# Notebook: a three-helix minibinder against ribosomal protein uL10

## The starting design and how it sits

The target is the large ribosomal subunit protein uL10 from Parvibaculum lavamentivorans, a protein that helps anchor the ribosomal stalk. Structures and binding effects alike are computed here; none has been measured.

Target sequence: MDRAEKSELVTHLNGVFANAGVVVVAHYSGLTVNQMSDLRSRMAKAGASFKVTKNRLAKLALDGTPMTEIGDLFAGPTAIAYSQDPVAAPKVAIEFAKENQKLVILGGAMGQTVLDAKAVKQLADLPSLDELRAKIVGMIQTPATRIAGVLQAPGGQLARVLNAYATKSEAA

Starting design: QITPEMMKRADAIVKRDYEKYAKKAGGGDFDVNGFFNDIEREIKAHPDLKIILPVLSWILRQLLQ

Folding the sequences together gives this model.
Amino acid sequence: MDRAEKSELVTHLNGVFANAGVVVVAHYSGLTVNQMSDLRSRMAKAGASFKVTKNRLAKLALDGTPMTEIGDLFAGPTAIAYSQDPVAAPKVAIEFAKENQKLVILGGAMGQTVLDAKAVKQLADLPSLDELRAKIVGMIQTPATRIAGVLQAPGGQLARVLNAYATKSEAA
Amino acid sequence: QITPEMMKRADAIVKRDYEKYAKKAGGGDFDVNGFFNDIEREIKAHPDLKIILPVLSWILRQLLQ
């Protein structure tokens, strides 16, 4: 690999470490070509990517990014799984590692948050992104938010809300 | 392990910070940068929520764009 190719690779990895929602670092030694292809396919279906890394280049690429503290993970035959979605890469990596013991999860980063192997597993075990999204949407539409919306409405909507409350209490 | 209590605490932090910034906006522009700066402080302040809060933050960034 010449100097120009190394520089392009470092620039690409720097972009990954600067912009990814999550990066998972793993040892991949002992995976067959078919197993690697299967892993890449599963990552792609989940909106994630899998890339074998050269440790020296990965360490250089960490400079100036939120993930600088994971440099020590890049020892031995390493690869990264990464995604914008903070749970996609961890879920696929952990599931694949359960099926293929040669994939060994070392840790990673979620933005500035450093993750050990146990933390990556916990991230993978979170409720589905759809469940979490639905809960957040419900939280930001609380009674306080609804009351503010009613107060902005023209006419007597506030009076109707207060009247309905009074009649419900009486009707019990 | 991530417990229901940890999830409830993370939810409460997000809700409280969101309501603070929604009230400040008062029908005007929501201070997205200020809100997420406060969420970053909460992540630092609650090491036991270092998995949950960043995930909730990511979802909120998608919703509040």
């Amino acid at each position: 690999m010449d100097r120009a190719e190394k520089s392009e690779l470092v620039t690409h990895l720097n972009g990954v470490f600067a912009n990814a929602g999550v990066v998972v670092v793993a040892h991949y030694s002992g995976l067959t070509v078919n197993q690697m292809s299967d892993l890449r396919s599963r990552m792609a279906k989940a909106g994630a990517s899998f890339k074998v890394t050269k440790n020296r280049l990965a360490k250089l690429a960490l400079d100036g990014t939120p993930m600088t503290e994971i440099g020590d993970l890049f020892a031995g035959p390493t690869a990264i799984a990464y995604s914008q979605d903070p749970v996609a890469a961890p879920k696929v990596a952990i599931e694949f590692a359960k099926e293929n013991q040669k994939l060994v999860i070392l840790g990673g980063a979620m933005g500035q948050t450093v993750l050990d192997a146990k933390a990556v597993k916990q991230l993978a075990d979170l409720p589905s992104l759809d469940e979490l999204r639905a809960k957040i949407v419900g939280m930001i539409q609380t009674p306080a938010t609804r009351i503010a919306g009613v107060l902005q409405a023209p006419g007597g909507q506030l009076a109707r809300v207060l009247n309905a409350y009074a009649t419900k209490s009486e009707a019990a | 392990q991530i417990t229901p209590e940890m999830m409830k605490r993370a939810d409460a932090i997000v809700k409280r910070d969101y309501e603070k910034y929604a009230k400040k906006a008062g029908g005007g522009d929501f201070d997205v940068n200020g809100f997420f700066n406060d969420i970053e402080r909460e992540i630092k302040a609650h090491p036991d929520l270092k998995i949950i809060l960043p995930v909730l933050s990511w979802i909120l960034r998608q919703l509040l764009q």

The 65-residue binder lays helices 1 and 3 against the target. From helix 3, Ile51 packed on the target's Ala119 and Leu123, Val55 on Pro86, Val87, Met110 and Leu126, and Ile59 on Leu129, Leu132, Arg133 and Ile136. Trp58 sat against Gln84, Asp85, Pro86 and Leu129, its side chain hydrogen-bonding to the backbone of Gln84. From helix 1, Asp11 formed a salt bridge with the target's Lys135, and Tyr18 packed on Ile140. Ile2, in the leading loop, covered Gln122 and Leu126. Each round below changed the running best, which at first was this design.

## Helices 1 and 3 across the groove

Round 1 combined M7E and D11N on helix 1 with I51K and L60N on helix 3. Met7 had made only light contact with the target's Leu126, Leu132 and Lys135; Asp11 held its salt bridge to Lys135; Ile51 packed on Ala119 and Leu123, and Leu60 on Ile136. The combination was computed to be strongly unfavorable, and the starting design stayed the running best. The model no longer settled on a placement for the binder, so there are no new contacts to read. A likely reason is that charged and polar groups replaced greasy ones facing a largely nonpolar surface, though the four mutations cannot be separated.

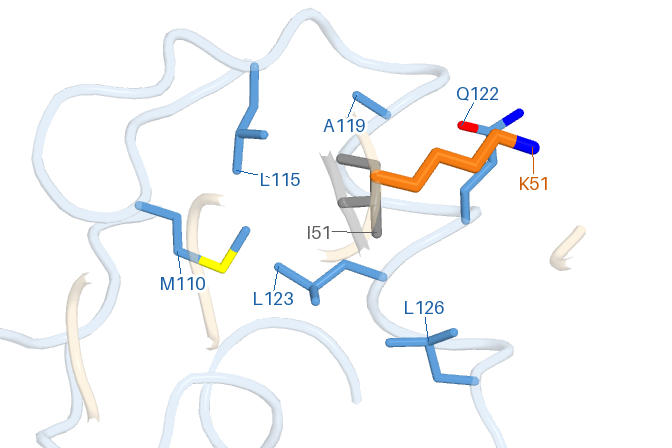
Close-up of I51K laid onto the earlier design's pose, with the old side chain gray, the new one orange, and target residues Met110, Leu115, Ala119, Gln122, Leu123 and Leu126 blue. Dashes in these pictures mark polar contacts in a single prediction; a bond that most other predictions lack is treated as absent in the text.

Round 2 tried I2L in the loop, D11E and E19M on helix 1, and L60M on helix 3. Ile2 packed on the target's Gln122 and Leu126, Asp11 paired with Lys135, Glu19 had no steady partner, and Leu60 lay on Ile136. Predicted affinity was essentially unchanged, and none of the four was carried forward. Leu2 kept both of its contacts. Glu11 kept its charge but only grazed Lys135 and Met139, while Met19 reached Thr145 and Ala148 and Met60 moved to Ile140. The new nonpolar contacts may have offset the weakened charge pairing.

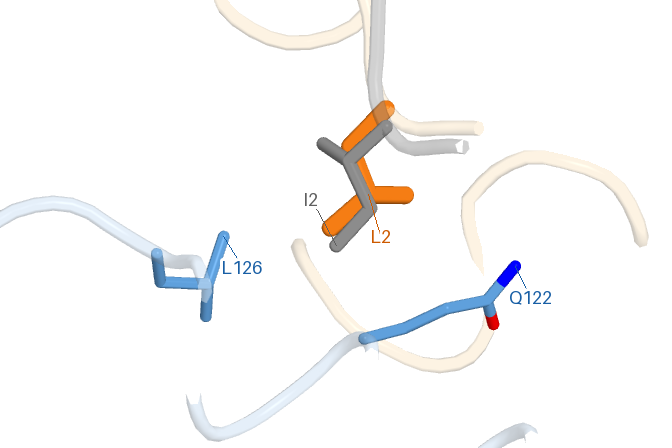
Close-up of I2L beside target residues Gln122 and Leu126.

Round 3 joined K15L on helix 1 to L56D, I59V and L60K on helix 3. Lys15 had packed on the target's Thr142, Leu56 and Leu60 on Ile136, and Ile59 on Leu129, Leu132, Arg133 and Ile136. The modelled interaction became far weaker, leaving the running best as it was. Again no dependable pose emerged. Placing charges at 56 and 60, where both leucines had met nonpolar Ile136, is a plausible cause, but the round does not isolate it.

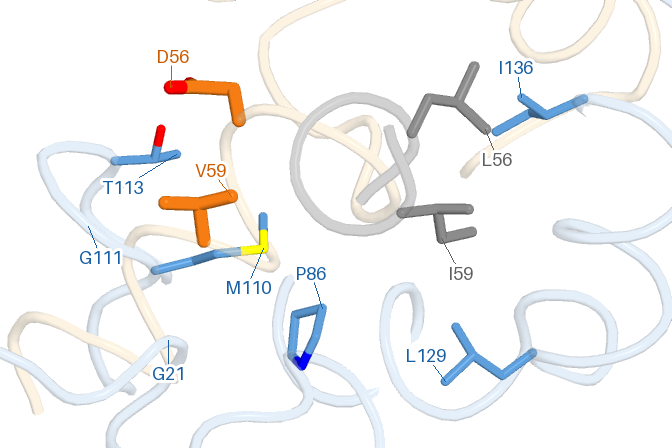
Close-up of I59V and L56D laid onto the earlier design's pose, with target residues Gly21, Pro86, Met110, Gly111, Thr113, Leu129 and Ile136.

## The leading loop at Gln122 and Leu126

Round 4 was a single mutation, I2N, replacing the isoleucine that packed on the target's Gln122 and Leu126. It was computed to be about neutral, so Ile2 stayed. Asn2 held no steady contact, as might be expected of a smaller, polar side chain. Elsewhere Met7 now packed on Leu132 and the binder's Ile52 on Leu126, while Val55 let go of Val87. Those gains may have covered the loss.

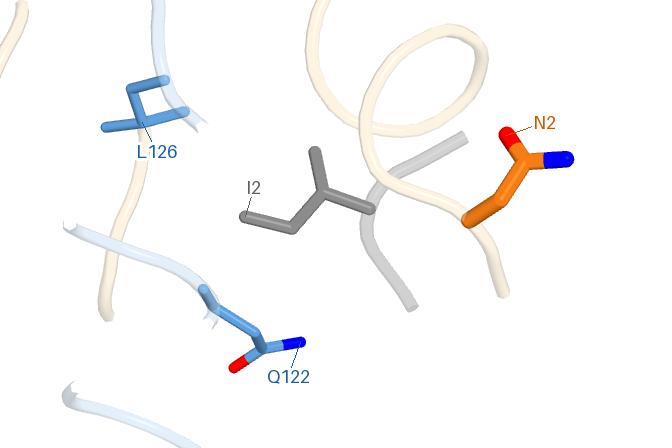
Close-up of I2N beside target residues Gln122 and Leu126.

## Helix 3 from Met110 to Ile136

Round 5 took E19Q on helix 1 together with V55A, I59L and L60S on helix 3. Glu19 touched nothing steadily; Val55 packed on the target's Pro86, Val87, Met110 and Leu126, Ile59 on Leu129, Leu132, Arg133 and Ile136, and Leu60 on Ile136. Predicted affinity decreased sharply, and the starting design remained in place. The binder's position could not be modelled with confidence. Smaller Ala55 and polar Ser60 probably offered less nonpolar surface, but the share of each mutation is unknown.

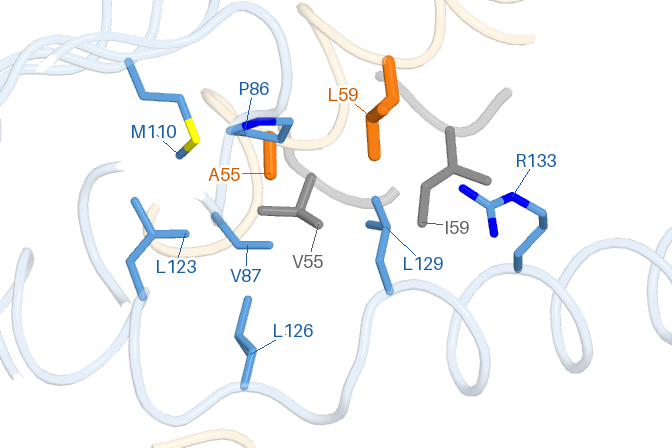
Close-up of V55A and I59L laid onto the earlier design's pose, with target residues Pro86, Val87, Met110, Leu123, Leu126, Leu129 and Arg133.

Round 6 paired E19A and I43V, at positions without steady target contact, with P54H and I59V on helix 3. Pro54 had packed on the target's Met110, and Ile59 on Leu129, Leu132, Arg133 and Ile136. The modelled interaction was about as strong as before, and the running best did not change. His54 packed on Met110 and Thr113 and hydrogen-bonded to Thr113, while the shorter Val59 kept only Arg133 and Ile136. The pose shifted: Ile2 gained Asp125, but Val55 lost Pro86 and Val87, and Trp58 lost its packing on Gln84. Gains and losses seem to have balanced.

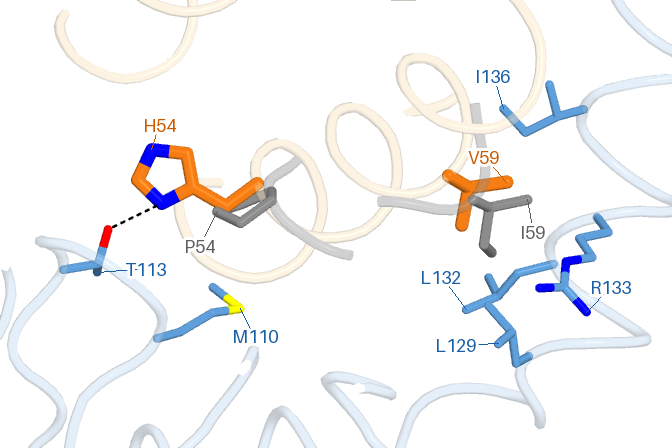
Close-up of I59V and P54H beside target residues Met110, Thr113, Leu129, Leu132, Arg133 and Ile136.

## The loop once more, then both helices

Round 7 returned to the loop with I2V, again at the residue packed on the target's Gln122 and Leu126. Predicted affinity held level, and isoleucine was retained. Val2 touched the same two residues, consistent with its being only slightly smaller and equally nonpolar.

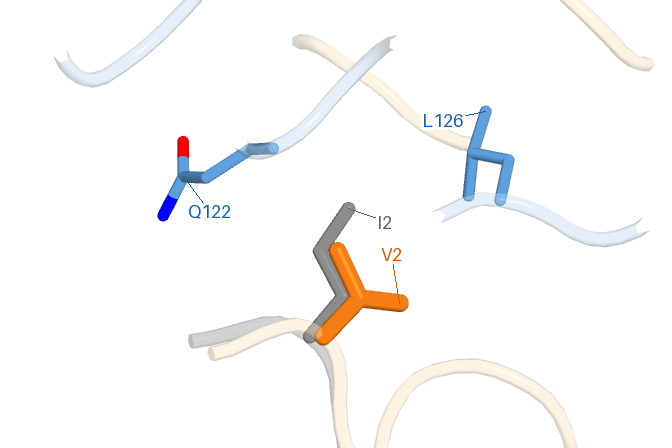
Close-up of I2V, with the old binder laid onto the new pose, beside target residues Gln122 and Leu126.

Round 8 changed Y18I on helix 1, I43Q on helix 2, and I51L and W58M on helix 3. Tyr18 packed on the target's Ile140, Ile43 had no steady target contact, Ile51 packed on Ala119 and Leu123, and Trp58 covered Gln84, Asp85, Pro86 and Leu129 while bonding to the Gln84 backbone. The set was computed to be very unfavorable, and nothing was kept. Ile18 only brushed Met139, Ile140 and Leu158; Leu51 exchanged Leu123 for Gln122; Met58 packed on Gly21 and Pro86, without the hydrogen bond. Losing two aromatic side chains at once may explain much of this, although the other mutations cannot be excluded.

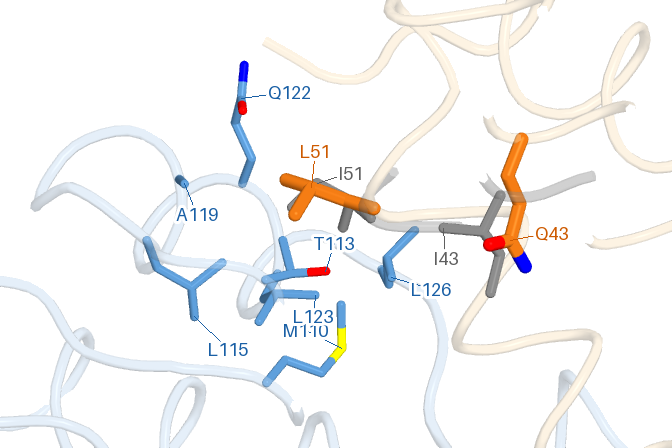
Close-up of I51L and I43Q beside target residues Met110, Thr113, Leu115, Ala119, Gln122, Leu123 and Leu126.

## The far end of helix 3 at Val137

Round 9 tested L63F alone, near the end of helix 3, where Leu63 packed on the target's Val137. The modelled interaction got weaker, and leucine stayed. Phe63 actually touched more, packing on Ile136, Val137 and Ile140. But the pose shifted, and Asp11 lost its packing on Met139 even as Met7 gained Pro127 and Val14 gained Met139. The larger ring may simply fit less comfortably; the contact list alone does not explain the drop.

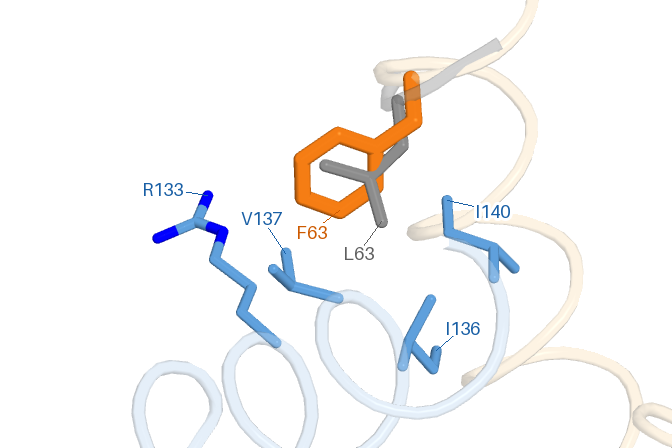
Close-up of L63F, with the old binder laid onto the new pose, beside target residues Arg133, Ile136, Val137 and Ile140.

## Position 54 and its neighbors on helix 3

Round 10 was P54M, replacing the helix 3 proline that packed on the target's Met110. Predicted affinity increased, and the design with Met54 became the running best. Met54 packed on both Met110 and Thr113. The pose also shifted: Ile2 packed on Asp125 and its backbone hydrogen-bonded to that residue, and Met7 reached Pro127, while Val55 lost Pro86 and Val87 and Trp58 lost its packing on Gln84. A longer, flexible nonpolar side chain probably suits this spot better than proline.

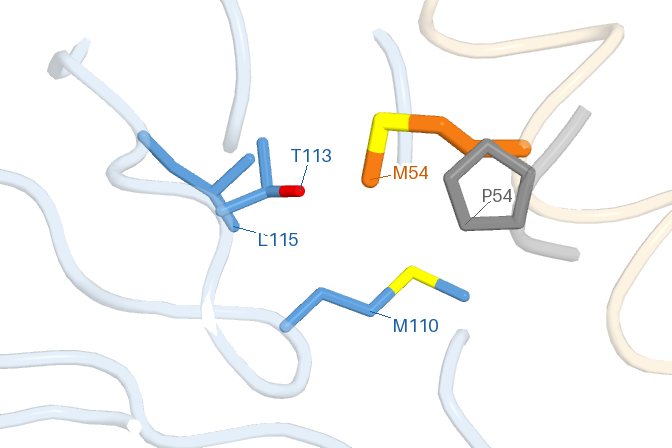
Close-up of P54M beside target residues Met110, Thr113 and Leu115.

Round 11, built on Met54, brought E19M and A22Q on helix 1 and K50F and I59G on helix 3. Glu19 grazed the target's Thr142, Ala22 touched nothing steadily, Lys50 grazed Thr113, and Ile59 still packed on Leu129, Leu132, Arg133 and Ile136. The group was computed to be strongly unfavorable and was dropped. Phe50 did pack on Thr113, and Ile51 gained Leu126, but Gly59 barely met Ile136 and Ile2 lost its packing on Asp125. Removing the whole side chain at 59 is the likeliest cause, though not an isolated one.

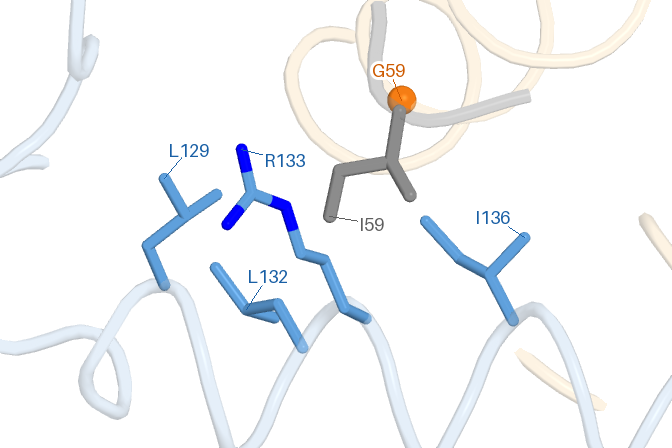
Close-up of I59G beside target residues Leu129, Leu132, Arg133 and Ile136.

## Helix 1 at Met139, with helix 3 alongside

Round 12 combined Q1H in the loop, K15L on helix 1, and L56Q and S57L on helix 3. Gln1 lightly touched the target's Asp125, Lys15 now packed on Met139, Leu56 on Ile136, and Ser57 on nothing steady. The modelled interaction got stronger, and all four mutations joined Met54 in the running best. Yet the listed contacts of these residues did not change, so they do not explain the gain. Nonpolar Leu15 may suit Met139 better than a charged lysine, but no single mutation can claim the credit.

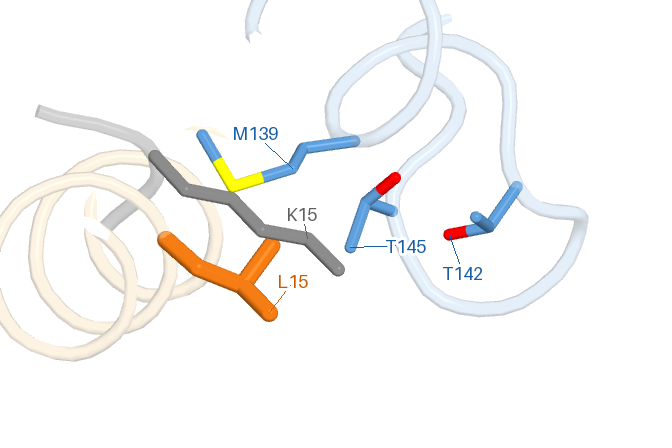
Close-up of K15L beside target residues Met139, Thr142 and Thr145.

Round 13 tried E19L and A22S on helix 1 with I59M and L60Y on helix 3. Glu19 grazed the target's Ala144 and Thr145, Ala22 had no steady contact, Ile59 held its four residues, and Leu60 packed on Ile136. Predicted affinity fell steeply, and the running best stood. Met59 kept all four contacts and Tyr60 added Ile140; in a shifted pose, Glu5 formed a salt bridge with Lys168, Arg9 hydrogen-bonded to Ser169, and Ala12 packed on Leu162. Val14 lost Met139. These contacts do not account for so large a drop; the bulkier Tyr60 may have forced the shift.

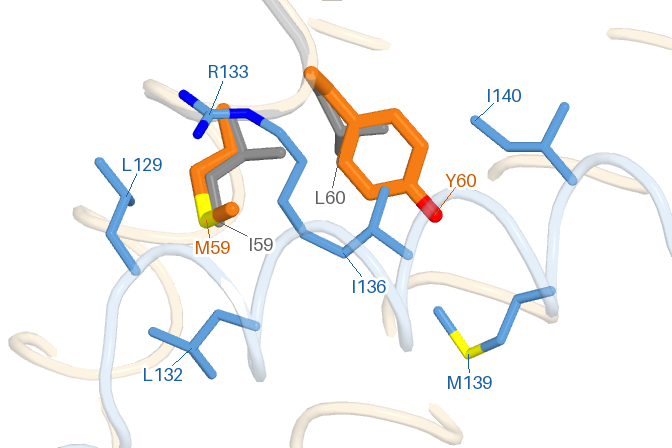
Close-up of I59M and L60Y, with the old binder laid onto the new pose, beside target residues Leu129, Leu132, Arg133, Ile136, Met139 and Ile140.

Round 14 was Y18F alone, on helix 1, where Tyr18 packed on the target's Ile140 and Thr145. It was computed to make little difference, so tyrosine remained. Phe18 kept both contacts, though Leu15 lost Met139. The aromatic ring appears to matter more here than the hydroxyl.

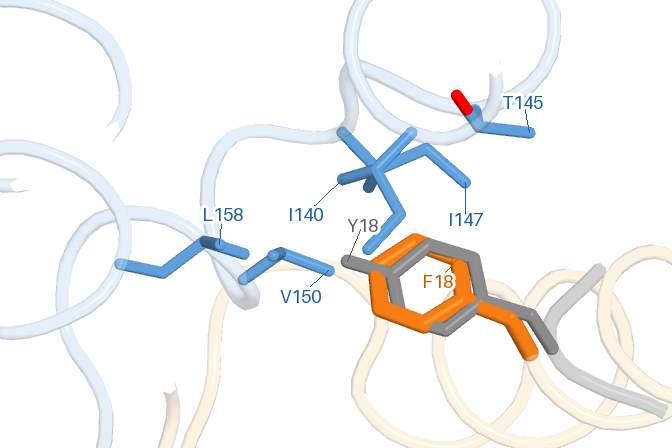
Close-up of Y18F beside target residues Ile140, Thr145, Ile147, Val150 and Leu158.

## Helix 3 again, and the binder's tail

Round 15 put A22S on helix 1 together with K50Q, V55K and L63I on helix 3. Ala22 had no steady contact and Lys50 only grazed the target's Thr113, but Val55 packed on Val87, Met110 and Leu126, and Leu63 on Val137. The modelled interaction became much weaker, and the set was rejected. No trustworthy arrangement was found. A charged lysine facing three nonpolar residues is the probable culprit, with the others not ruled out.

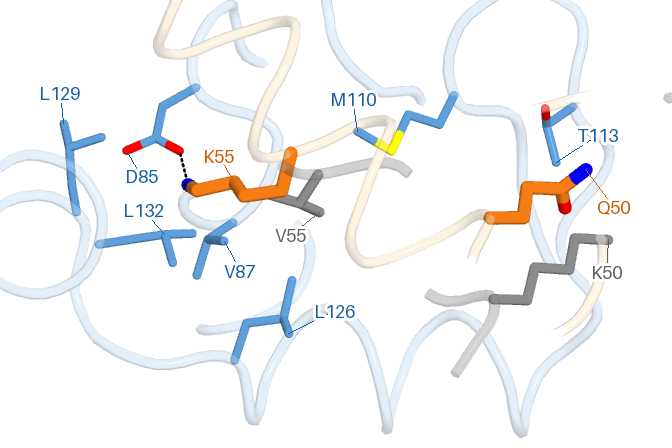
Close-up of V55K and K50Q beside target residues Asp85, Val87, Met110, Thr113, Leu126, Leu129 and Leu132.

Round 16 trimmed the tail with L64A; Leu64 had no steady target contact. Predicted affinity stayed about the same, and leucine was kept. Ala64 made no steady contact either, which fits a position outside the interface.

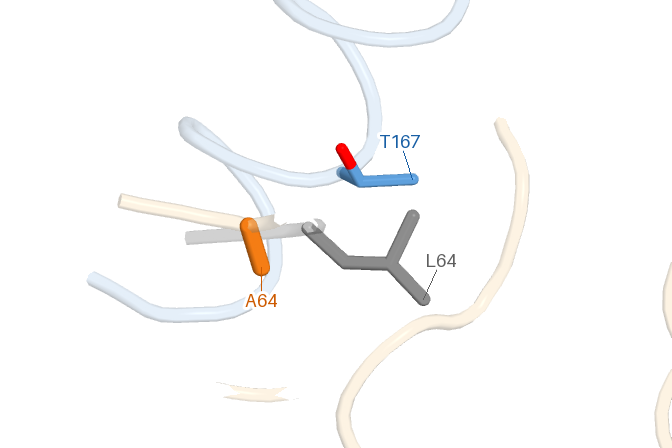
Close-up of L64A, with the old binder laid onto the new pose, beside target residue Thr167.

Round 17 joined D11G on helix 1, G28A in a loop, and M54I and L64P on helix 3. Asp11 packed on the target's Lys135 and Met139 and held the salt bridge, Met54 packed on Met110 and Thr113, and the other two had no steady contact. The combination was computed to be highly unfavorable, and the running best was unchanged. Gly11 only brushed Met139, Ile54 kept Met110 but lost Thr113, and the pose shifted. Loss of the charged side chain at 11 may have contributed, alongside the shorter side chain at 54.

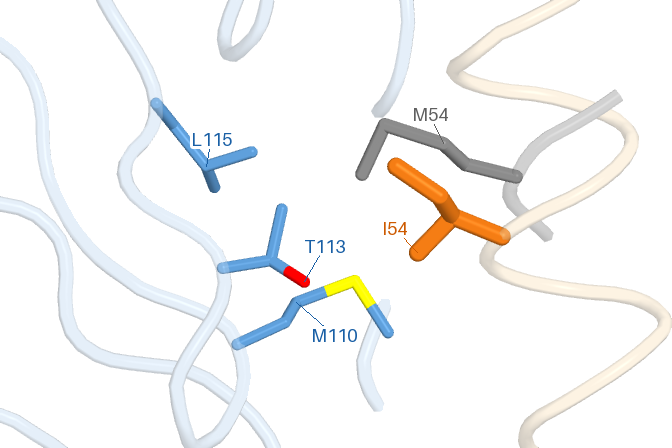
Close-up of M54I beside target residues Met110, Thr113 and Leu115.

## The whole interface, and what this target wants

The overall best was the design from round 12, carrying Q1H, K15L, P54M, L56Q and S57L. Its predicted affinity is far greater than the starting design's, and its pose is modelled with confidence.

Final design: HITPEMMKRADAIVLRDYEKYAKKAGGGDFDVNGFFNDIEREIKAHPDLKIILMVQLWILRQLLQ

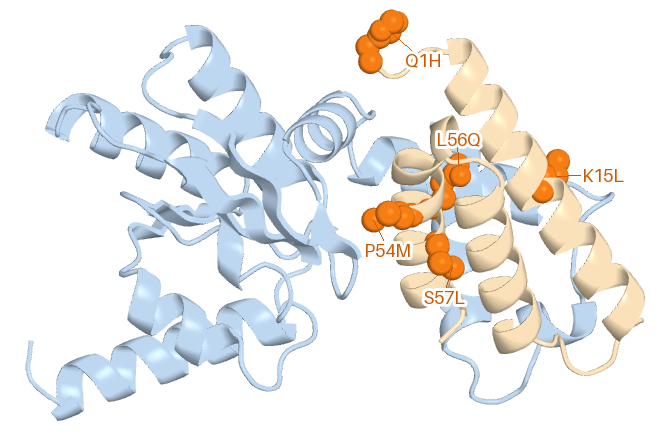
The whole final complex, with the target pale blue, the binder pale orange, and the side chains that differ from the start shown as orange spheres.

The predictions favor a nonpolar face on helix 3. Ile51, Val55 and Ile59 cover the target's stretch from Val87 and Met110 to Ile136, and Trp58 adds an aromatic ring against Pro86, Met110 and Leu129. Rounds that put charge at 51 or 55, or stripped 59 to glycine, fared far worse, always in company with other mutations. Position 54 gives the clearest lesson: methionine alone beat proline. Position 63 favors leucine over phenylalanine.

Position 60 accepted methionine within a neutral set, while polar, charged or tyrosine replacements appeared only in failing sets. At 56, glutamine belonged to an improved set and aspartate to a failing one, so a neutral side chain looks safer than a negative one. On helix 1, an aromatic residue at 18 is a sound choice, and leucine at 15 is reasonable but unproven alone. Asp11 pairs with Lys135, yet glutamate there came through in a neutral set, so the value of that salt bridge remains uncertain. Position 2 is forgiving, accepting leucine, valine and even asparagine. What to avoid, on these predictions, is charge against the nonpolar groove, and the assumption that more contacts must mean tighter binding.